# Shaping a minibinder for a WXG100 protein

The target is a WXG100 family type VII secretion target from Actinomycetes, possibly a single domain of it. Its binding site is a long, mostly helical surface of hydrophobic side chains bordered by polar and charged ones.

Target sequence: MITSLDATAQLALQFQAQQLRIIGERLSYVRALLPLESIDWRGPAQQRFEEGVLEIHRDLARTRALIERIESRTMNAASQMSARVG

The binder has 91 residues and lays two helices along this site.

Starting binder: SEEEKEEMRREIRIIEELIEQIRETMEFIRNIKESFQKLRDENVDPGDEDQRPVVEALEEAKANLEKILDGLANLIELLLKQKEELKKALA

Here is the predicted structure of the unmutated complex.
């Protein structure tokens, strides 16, 4: 019974890690929707828009790093359950 | 056995930590979604057709962030179900 619960928990955590990886890839896609290289520098209004885009890019990168950390911790938990099952 | 119960308690604590980290990340994503809305609000000009591709990209970015939030909420729900199964096994 405990072994069955451990196997179920391991599979659930592996599924979670896979979903977190997919979410991280989607965050990269979101960042690519507004590339900095396509924005012309033409004055104060354009500069303010560019500063907003830069801020968003930094926040997306930070968020992806958080997702990757959670993915790694989830995989570690799954591995711990696998080792216990033996 | 008592060793199995202690391991299930440890697993519950790990799940609770994962849920909290996901919730904090969801709040970060909500803030990013607000930043995209701010960019749209600041750059929408009803008479400027040249801005349409940028507006569409901003709306697509927001839509993808909504899908991400939905996915993370589903992951929390699955973790809560796993936690409940462990709690039942401890009873």
């Amino acid at each position: 019974m405990i072994t069955s619960l451990d196997a179920t928990a391991q599979l659930a955590l592996q599924f979670q890690a896979q979903q977190l990886r997919i979410i991280g890839e989607r965050l990269s896609y979101v960042r690519a929707l507004l590339p900095l290289e396509s924005i012309d520098w033409r004055g104060p209004a354009q500069q303010r828009f560019e500063e907003g885009v830069l801020e968003i890019h930094r926040d997306l990168a930070r968020t992806r790093a958080l997702i990757e950390r959670i993915e790694s911790r989830t995989m570690n938990a799954a591995s711990q359950m696998s080792a216990r099952v033996g | 056995s008592e060793e199995e119960k202690e391991e299930m308690r440890r697993e519950i604590r790990i799940i609770e930590e994962l849920i909290e980290q996901i919730r904090e990340t969801m709040e970060f994503i909500r803030n990013i979604k607000e930043s995209f809305q701010k960019l749209r609000d600041e750059n929408v000009d009803p008479g400027d057709e040249d801005q349409r591709p940028v507006v569409e990209a901003l709306e697509e970015a927001k839509a993808n962030l909504e899908k991400i939030l939905d996915g993370l909420a589903n992951l929390i729900e699955l973790l809560l179900k796993q936690k409940e199964e462990l709690k039942k096994a401890l009873a």

All structures and changes in binding described here are computed, and none has been checked by experiment. Each step mutates the parent, meaning the best binder so far, and is compared with it.

## Step 1: Glu11Arg and Leu39Phe

Problem: In the binder's first helix, Glu11 forms a salt bridge with target Arg84, touches Met81 and lies near Asp6. Binder Leu39 meets target Phe49, Gly52 and Ile56. Tighter or looser binding after Glu11Arg and Leu39Phe?

Solution: Looser, by prediction, so the parent stays. The variant cannot be placed reliably. Charge reversal beside target Arg84 or crowding by the new ring could be responsible.

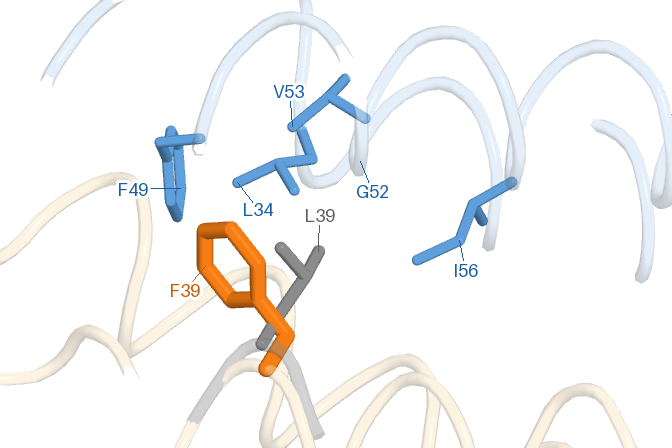
Leu39Phe laid onto the parent's pose near target Phe49, Gly52 and Ile56, with the old side chain gray, the new one orange and target residues blue. Each close-up shows one of several predicted models, with close polar atoms joined by dashes; the text goes by what most predictions agree on, which may be fewer bonds.

## Step 2: Ile32Val

Problem: Binder Ile32, in the first helix, rests against target Asp59 and Leu60. Does Ile32Val improve binding?

Solution: No, predicted binding is worse. The new contacts are uncertain, but valine is one carbon smaller and may leave a gap.

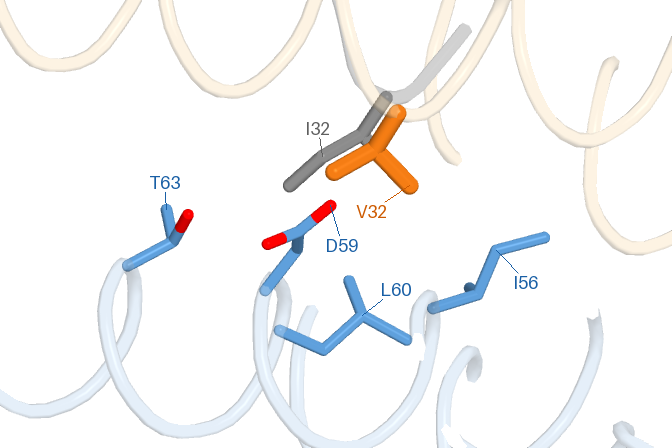
Ile32Val beside target Ile56, Asp59, Leu60 and Thr63.

## Step 3: Phe36Ile and Gly71Trp

Problem: Binder Phe36, in the first helix, touches target Val30 and Ile56. Gly71, in the second, grazes target Ile23. Would Phe36Ile with Gly71Trp help or hurt?

Solution: Help, by a large predicted margin, and this becomes the parent. Ile36 keeps the contact with target Ile56, while Trp71 hydrogen-bonds to target Gln19 and covers Ile22 and Ile23. Isoleucine may fit more easily than a ring, but this step cannot separate the two mutations.

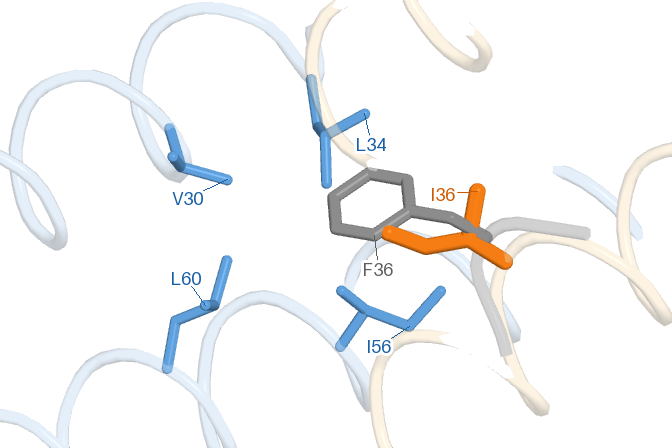
Phe36Ile among target Val30, Leu34, Ile56 and Leu60.

## Step 4: Leu18Gln

Problem: Binder Leu18, in the first helix, lies against target Arg73 and Thr74. Tighter or looser after Leu18Gln?

Solution: Neither, really, in the prediction, so the parent stays. Gln18 hydrogen-bonds to target Thr74, while binder Gln21 loses its hydrogen bond to target Arg73. The changes may cancel.

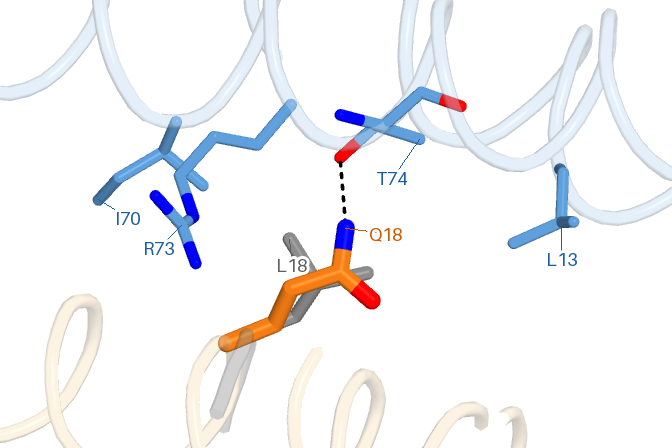
Leu18Gln near target Ile70, Arg73 and Thr74.

## Step 5: Ile36Pro and Leu72Phe

Problem: Binder Ile36 touches target Ile56, and Leu72, in the second helix, meets target Ile23 and Ile67. Do Ile36Pro and Leu72Phe improve binding?

Solution: No, modelled binding is far worse. Pro36 still reaches target Ile56, and Phe72 meets target Leu20, Ile67 and Ile70, but binder Thr25 and Leu65 lose their former partners. Proline may distort the helix, or the ring may displace its neighbours.

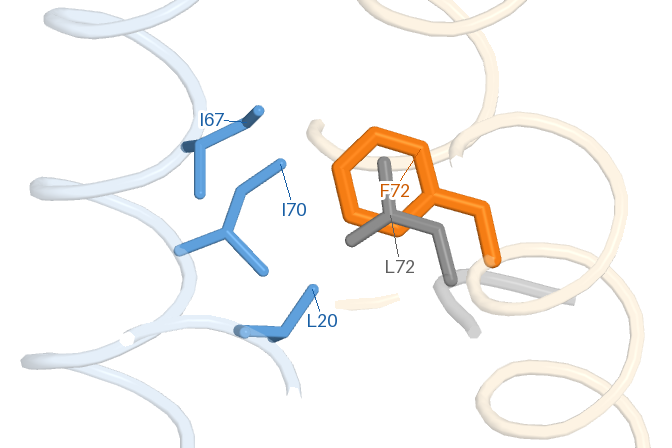
Leu72Phe near target Leu20, Ile67 and Ile70, with the parent laid onto the new pose.

## Step 6: Glu11Ile and Phe28Leu

Problem: Binder Glu11 pairs with target Arg84, and Phe28, midway along the first helix, leans on target Arg62. Would Glu11Ile with Phe28Leu help or hurt?

Solution: Hurt, and badly, by prediction. No dependable arrangement emerges. Isoleucine cannot form the salt bridge and leucine lacks the aromatic face, so either loss could matter.

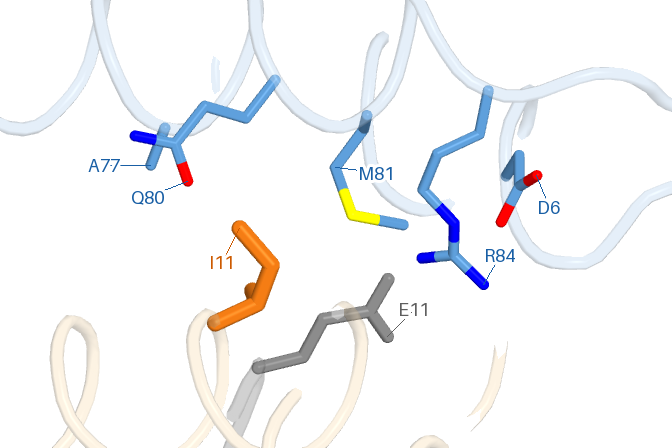
Glu11Ile near target Asp6, Met81 and Arg84.

## Step 7: Phe28Met and Ile36Phe

Problem: Binder Phe28 contacts target Arg62, and binder Ile36 contacts target Ile56. Tighter or looser after Phe28Met and Ile36Phe?

Solution: Far looser, as computed, with the binder's placement unresolved. Methionine may be a poor substitute for a flat ring, and restoring Phe36 may undo part of the gain in step 3.

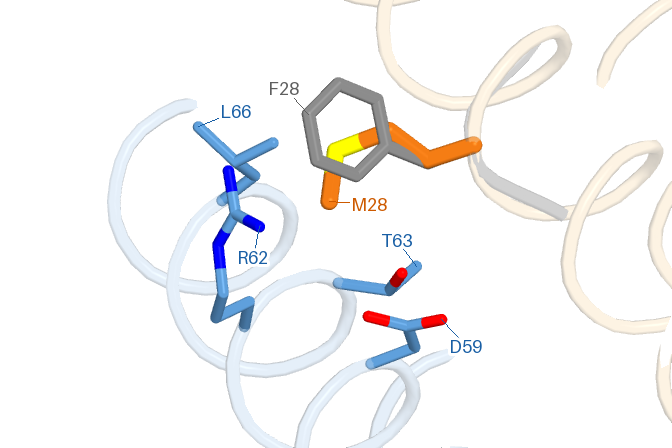
Phe28Met beside target Asp59, Arg62, Thr63 and Leu66.

## Step 8: Glu4Ala and Leu18Pro

Problem: Binder Glu4, early in the first helix, touches target Ile2, while binder Leu18 meets target Arg73 and Thr74. Do Glu4Ala and Leu18Pro improve binding?

Solution: No, predicted binding falls sharply, and the contacts cannot be trusted. Proline breaks a helix's backbone hydrogen bonding and is the likelier cause, though Glu4Ala may contribute.

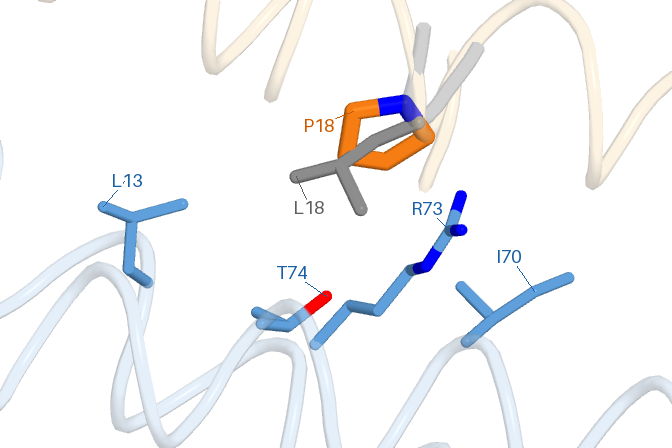
Leu18Pro near target Leu13, Ile70, Arg73 and Thr74.

## Step 9: Ala57Ile

Problem: Binder Ala57, in the second helix, only brushes target Leu33 and Leu34. Would Ala57Ile help or hurt?

Solution: It is predicted to hurt greatly. No reliable structure shows why, but there may be too little room for a branched side chain.

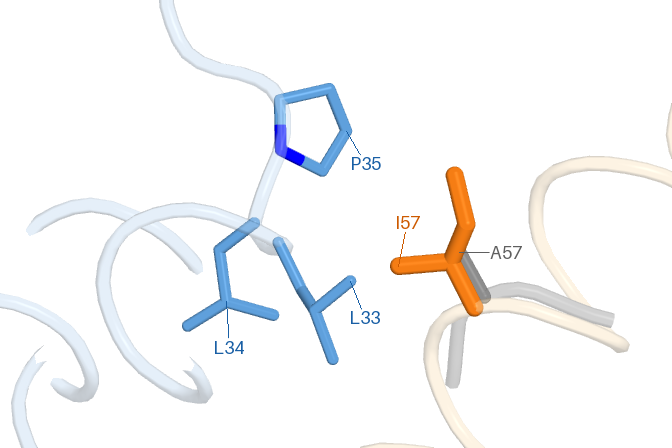
Ala57Ile beside target Leu33, Leu34 and Pro35.

## Step 10: Leu39Glu and Trp71Ala

Problem: Binder Leu39 sits against target Phe49 and Gly52. Binder Trp71 hydrogen-bonds to target Gln19 and covers Ile22 and Ile23. Tighter or looser after Leu39Glu and Trp71Ala?

Solution: Much looser, by prediction. The binder sits differently, with Glu39 at target Thr8 and Ala71 at target Thr63. A charge may be unwelcome in the original hydrophobic patch, though the pair leaves the cause open.

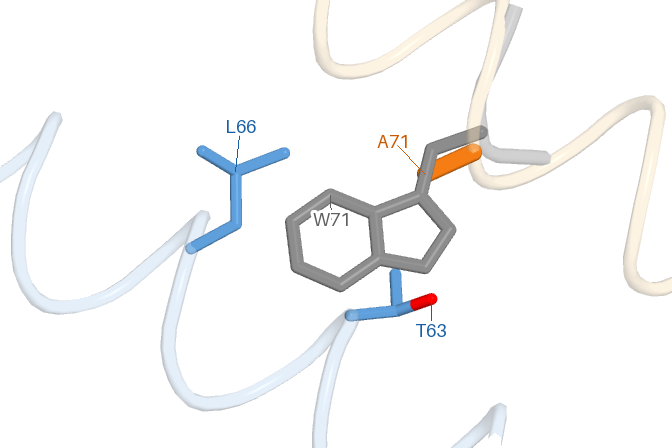
Trp71Ala near target Thr63 and Leu66, with the parent laid onto the new pose.

## Step 11: Leu58Ser

Problem: Binder Leu58, in the second helix, lightly contacts target Leu34 and Phe49. Does Leu58Ser improve binding?

Solution: No, computed binding is far worse. Ser58 still grazes target Leu34, which binder Ile36 now also touches. These small shifts hardly explain the drop, but serine may weaken the helix or its hydrophobic packing.

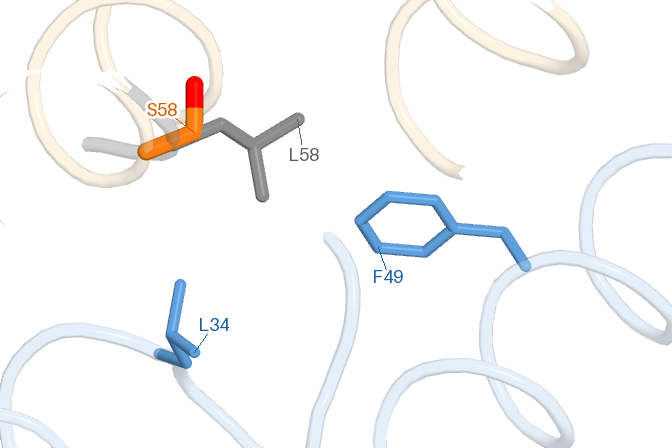
Leu58Ser near target Leu34 and Phe49.

## Step 12: Leu75Gln

Problem: Binder Leu75, in the second helix, lies against target Gln16, Gln19 and Leu20. Would Leu75Gln help or hurt?

Solution: Help, according to the prediction, and this becomes the parent. Gln75 stays against target Gln16 and hydrogen-bonds to it, including through the backbone. Its amide probably satisfies polar groups that leucine could only cover.

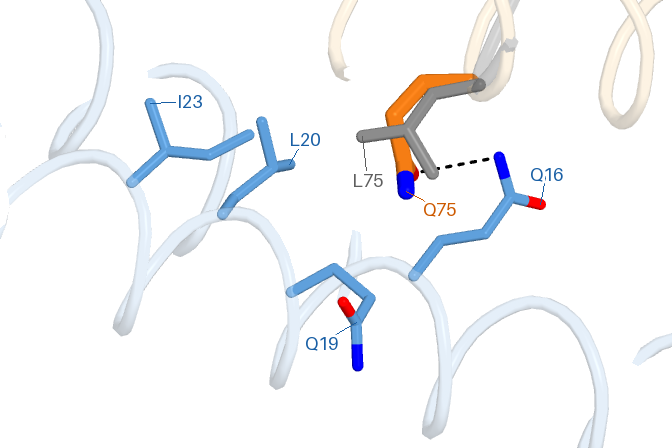
Leu75Gln among target Gln16, Gln19, Leu20 and Ile23.

## Step 13: Phe28Trp

Problem: Binder Phe28 now touches target Arg62 and Leu66. Tighter or looser after Phe28Trp?

Solution: Neither, really: predicted binding is similar, so the parent stays. Trp28 keeps target Arg62 and trades Leu66 for Asp59, while binder Val54 and Gln82 gain contacts. Either ring seems able to lie against the arginine.

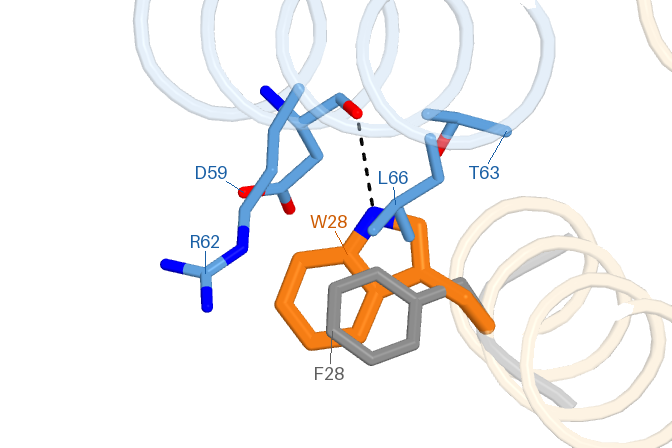
Phe28Trp beside target Asp59, Arg62, Thr63 and Leu66.

## Step 14: Glu60Tyr and Gln75Ala

Problem: Binder Glu60, in the second helix, hydrogen-bonds to target Tyr29 and touches Leu33. Binder Gln75 hydrogen-bonds to target Gln16. Do Glu60Tyr and Gln75Ala improve binding?

Solution: No, it is expected to be far weaker, and the geometry is uncertain. Alanine removes the amide and tyrosine may disrupt the bond to target Tyr29, so both could contribute.

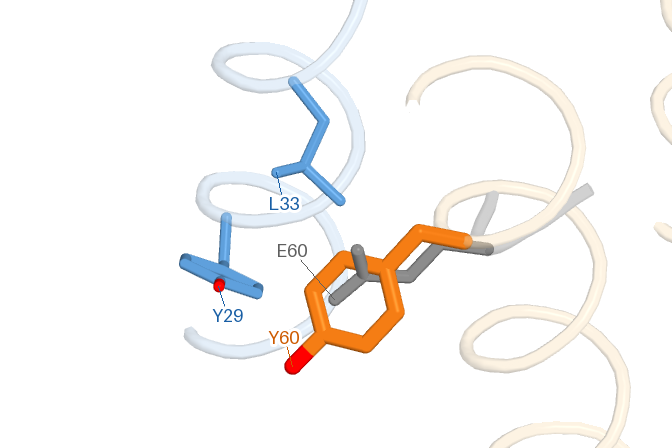
Glu60Tyr near target Tyr29 and Leu33.

## Step 15: Leu39Glu

Problem: Binder Leu39 rests on target Phe49 and Gly52. Would Leu39Glu alone help or hurt?

Solution: Hurt, severely, in the prediction. No clear placement results, but burying a carboxylate in this nonpolar patch is probably costly. This mutation could by itself account for step 10.

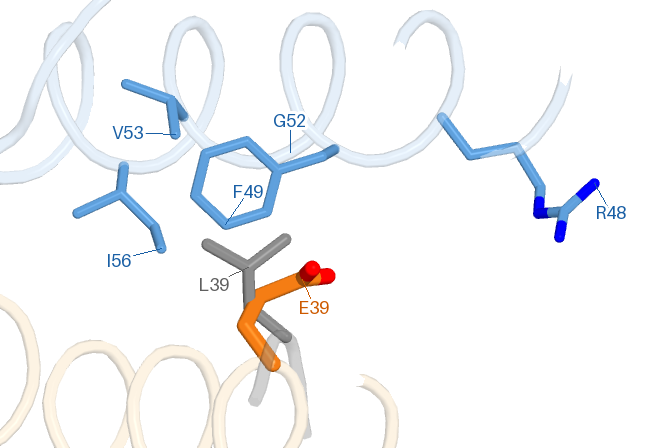
Leu39Glu laid onto the parent's pose near target Phe49, Gly52, Val53 and Ile56.

## Step 16: Arg10Glu and Trp71Gly

Problem: Binder Arg10, in the first helix, makes no lasting target contact. Binder Trp71 hydrogen-bonds to target Gln19 and touches Ile22 and Ile23. Tighter or looser after Arg10Glu and Trp71Gly?

Solution: Tighter, as modelled, and both mutations are kept. Glu10 has no steady partner on the target, and Gly71 only skims target Ile23. Binder Asn64 gains contact with target Arg26, while Gln75 reaches target Leu20 and hydrogen-bonds to the backbone of Gln16. The helix may settle closer, or the altered charge may help. Either way, the tryptophan appears dispensable.

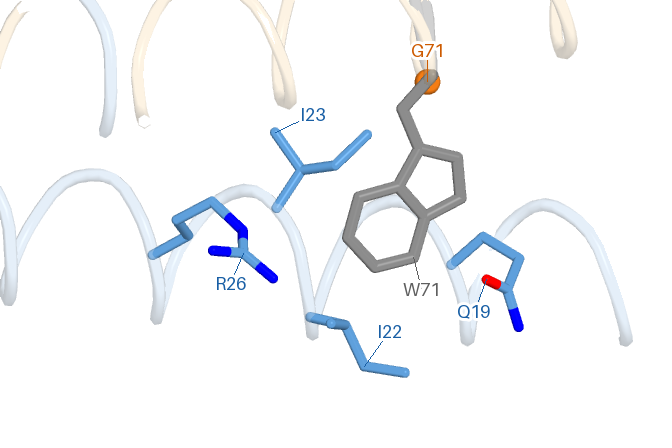
Trp71Gly beside target Gln19, Ile22, Ile23 and Arg26.

## The best design

The design from step 16 ranks highest, with far better predicted binding than the start. It carries Arg10Glu, Phe36Ile and Leu75Gln, with position 71 back at glycine.

Final binder: SEEEKEEMREEIRIIEELIEQIRETMEFIRNIKESIQKLRDENVDPGDEDQRPVVEALEEAKANLEKILDGLANQIELLLKQKEELKKALA

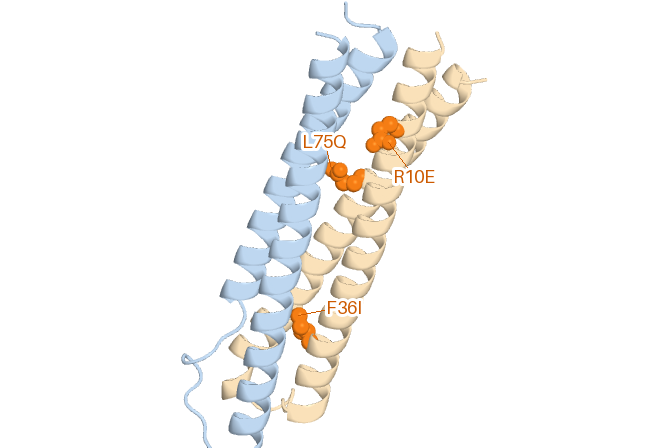
The final complex, with the target pale blue, the binder pale orange and side chains that differ from the start as orange spheres.

## What this target wants

The predictions favor a hydrophobic middle. Binder Ile32, Ile36 and Leu39 cover the target from Phe49 to Leu60, with Leu58 alongside, while binder Ile68 and Leu72 meet target Ile23. Medium-sized aliphatic side chains appear to suit this stretch, although the case for Ile36 rests on paired mutations. At binder position 28, phenylalanine and tryptophan serve about equally against target Arg62.

Around that core, the predictions favor matched polar partners. The clearest is binder Gln75 with target Gln16. Binder Glu11 with target Arg84 and binder Glu60 with target Tyr29 also look worth keeping, though neither is tested alone.

They disfavor a negative charge at binder position 39, valine at 32, serine at 58, a bulky branch at 57 and, probably, proline within the first helix. A large side chain at 71 appears unnecessary, however well connected it looks.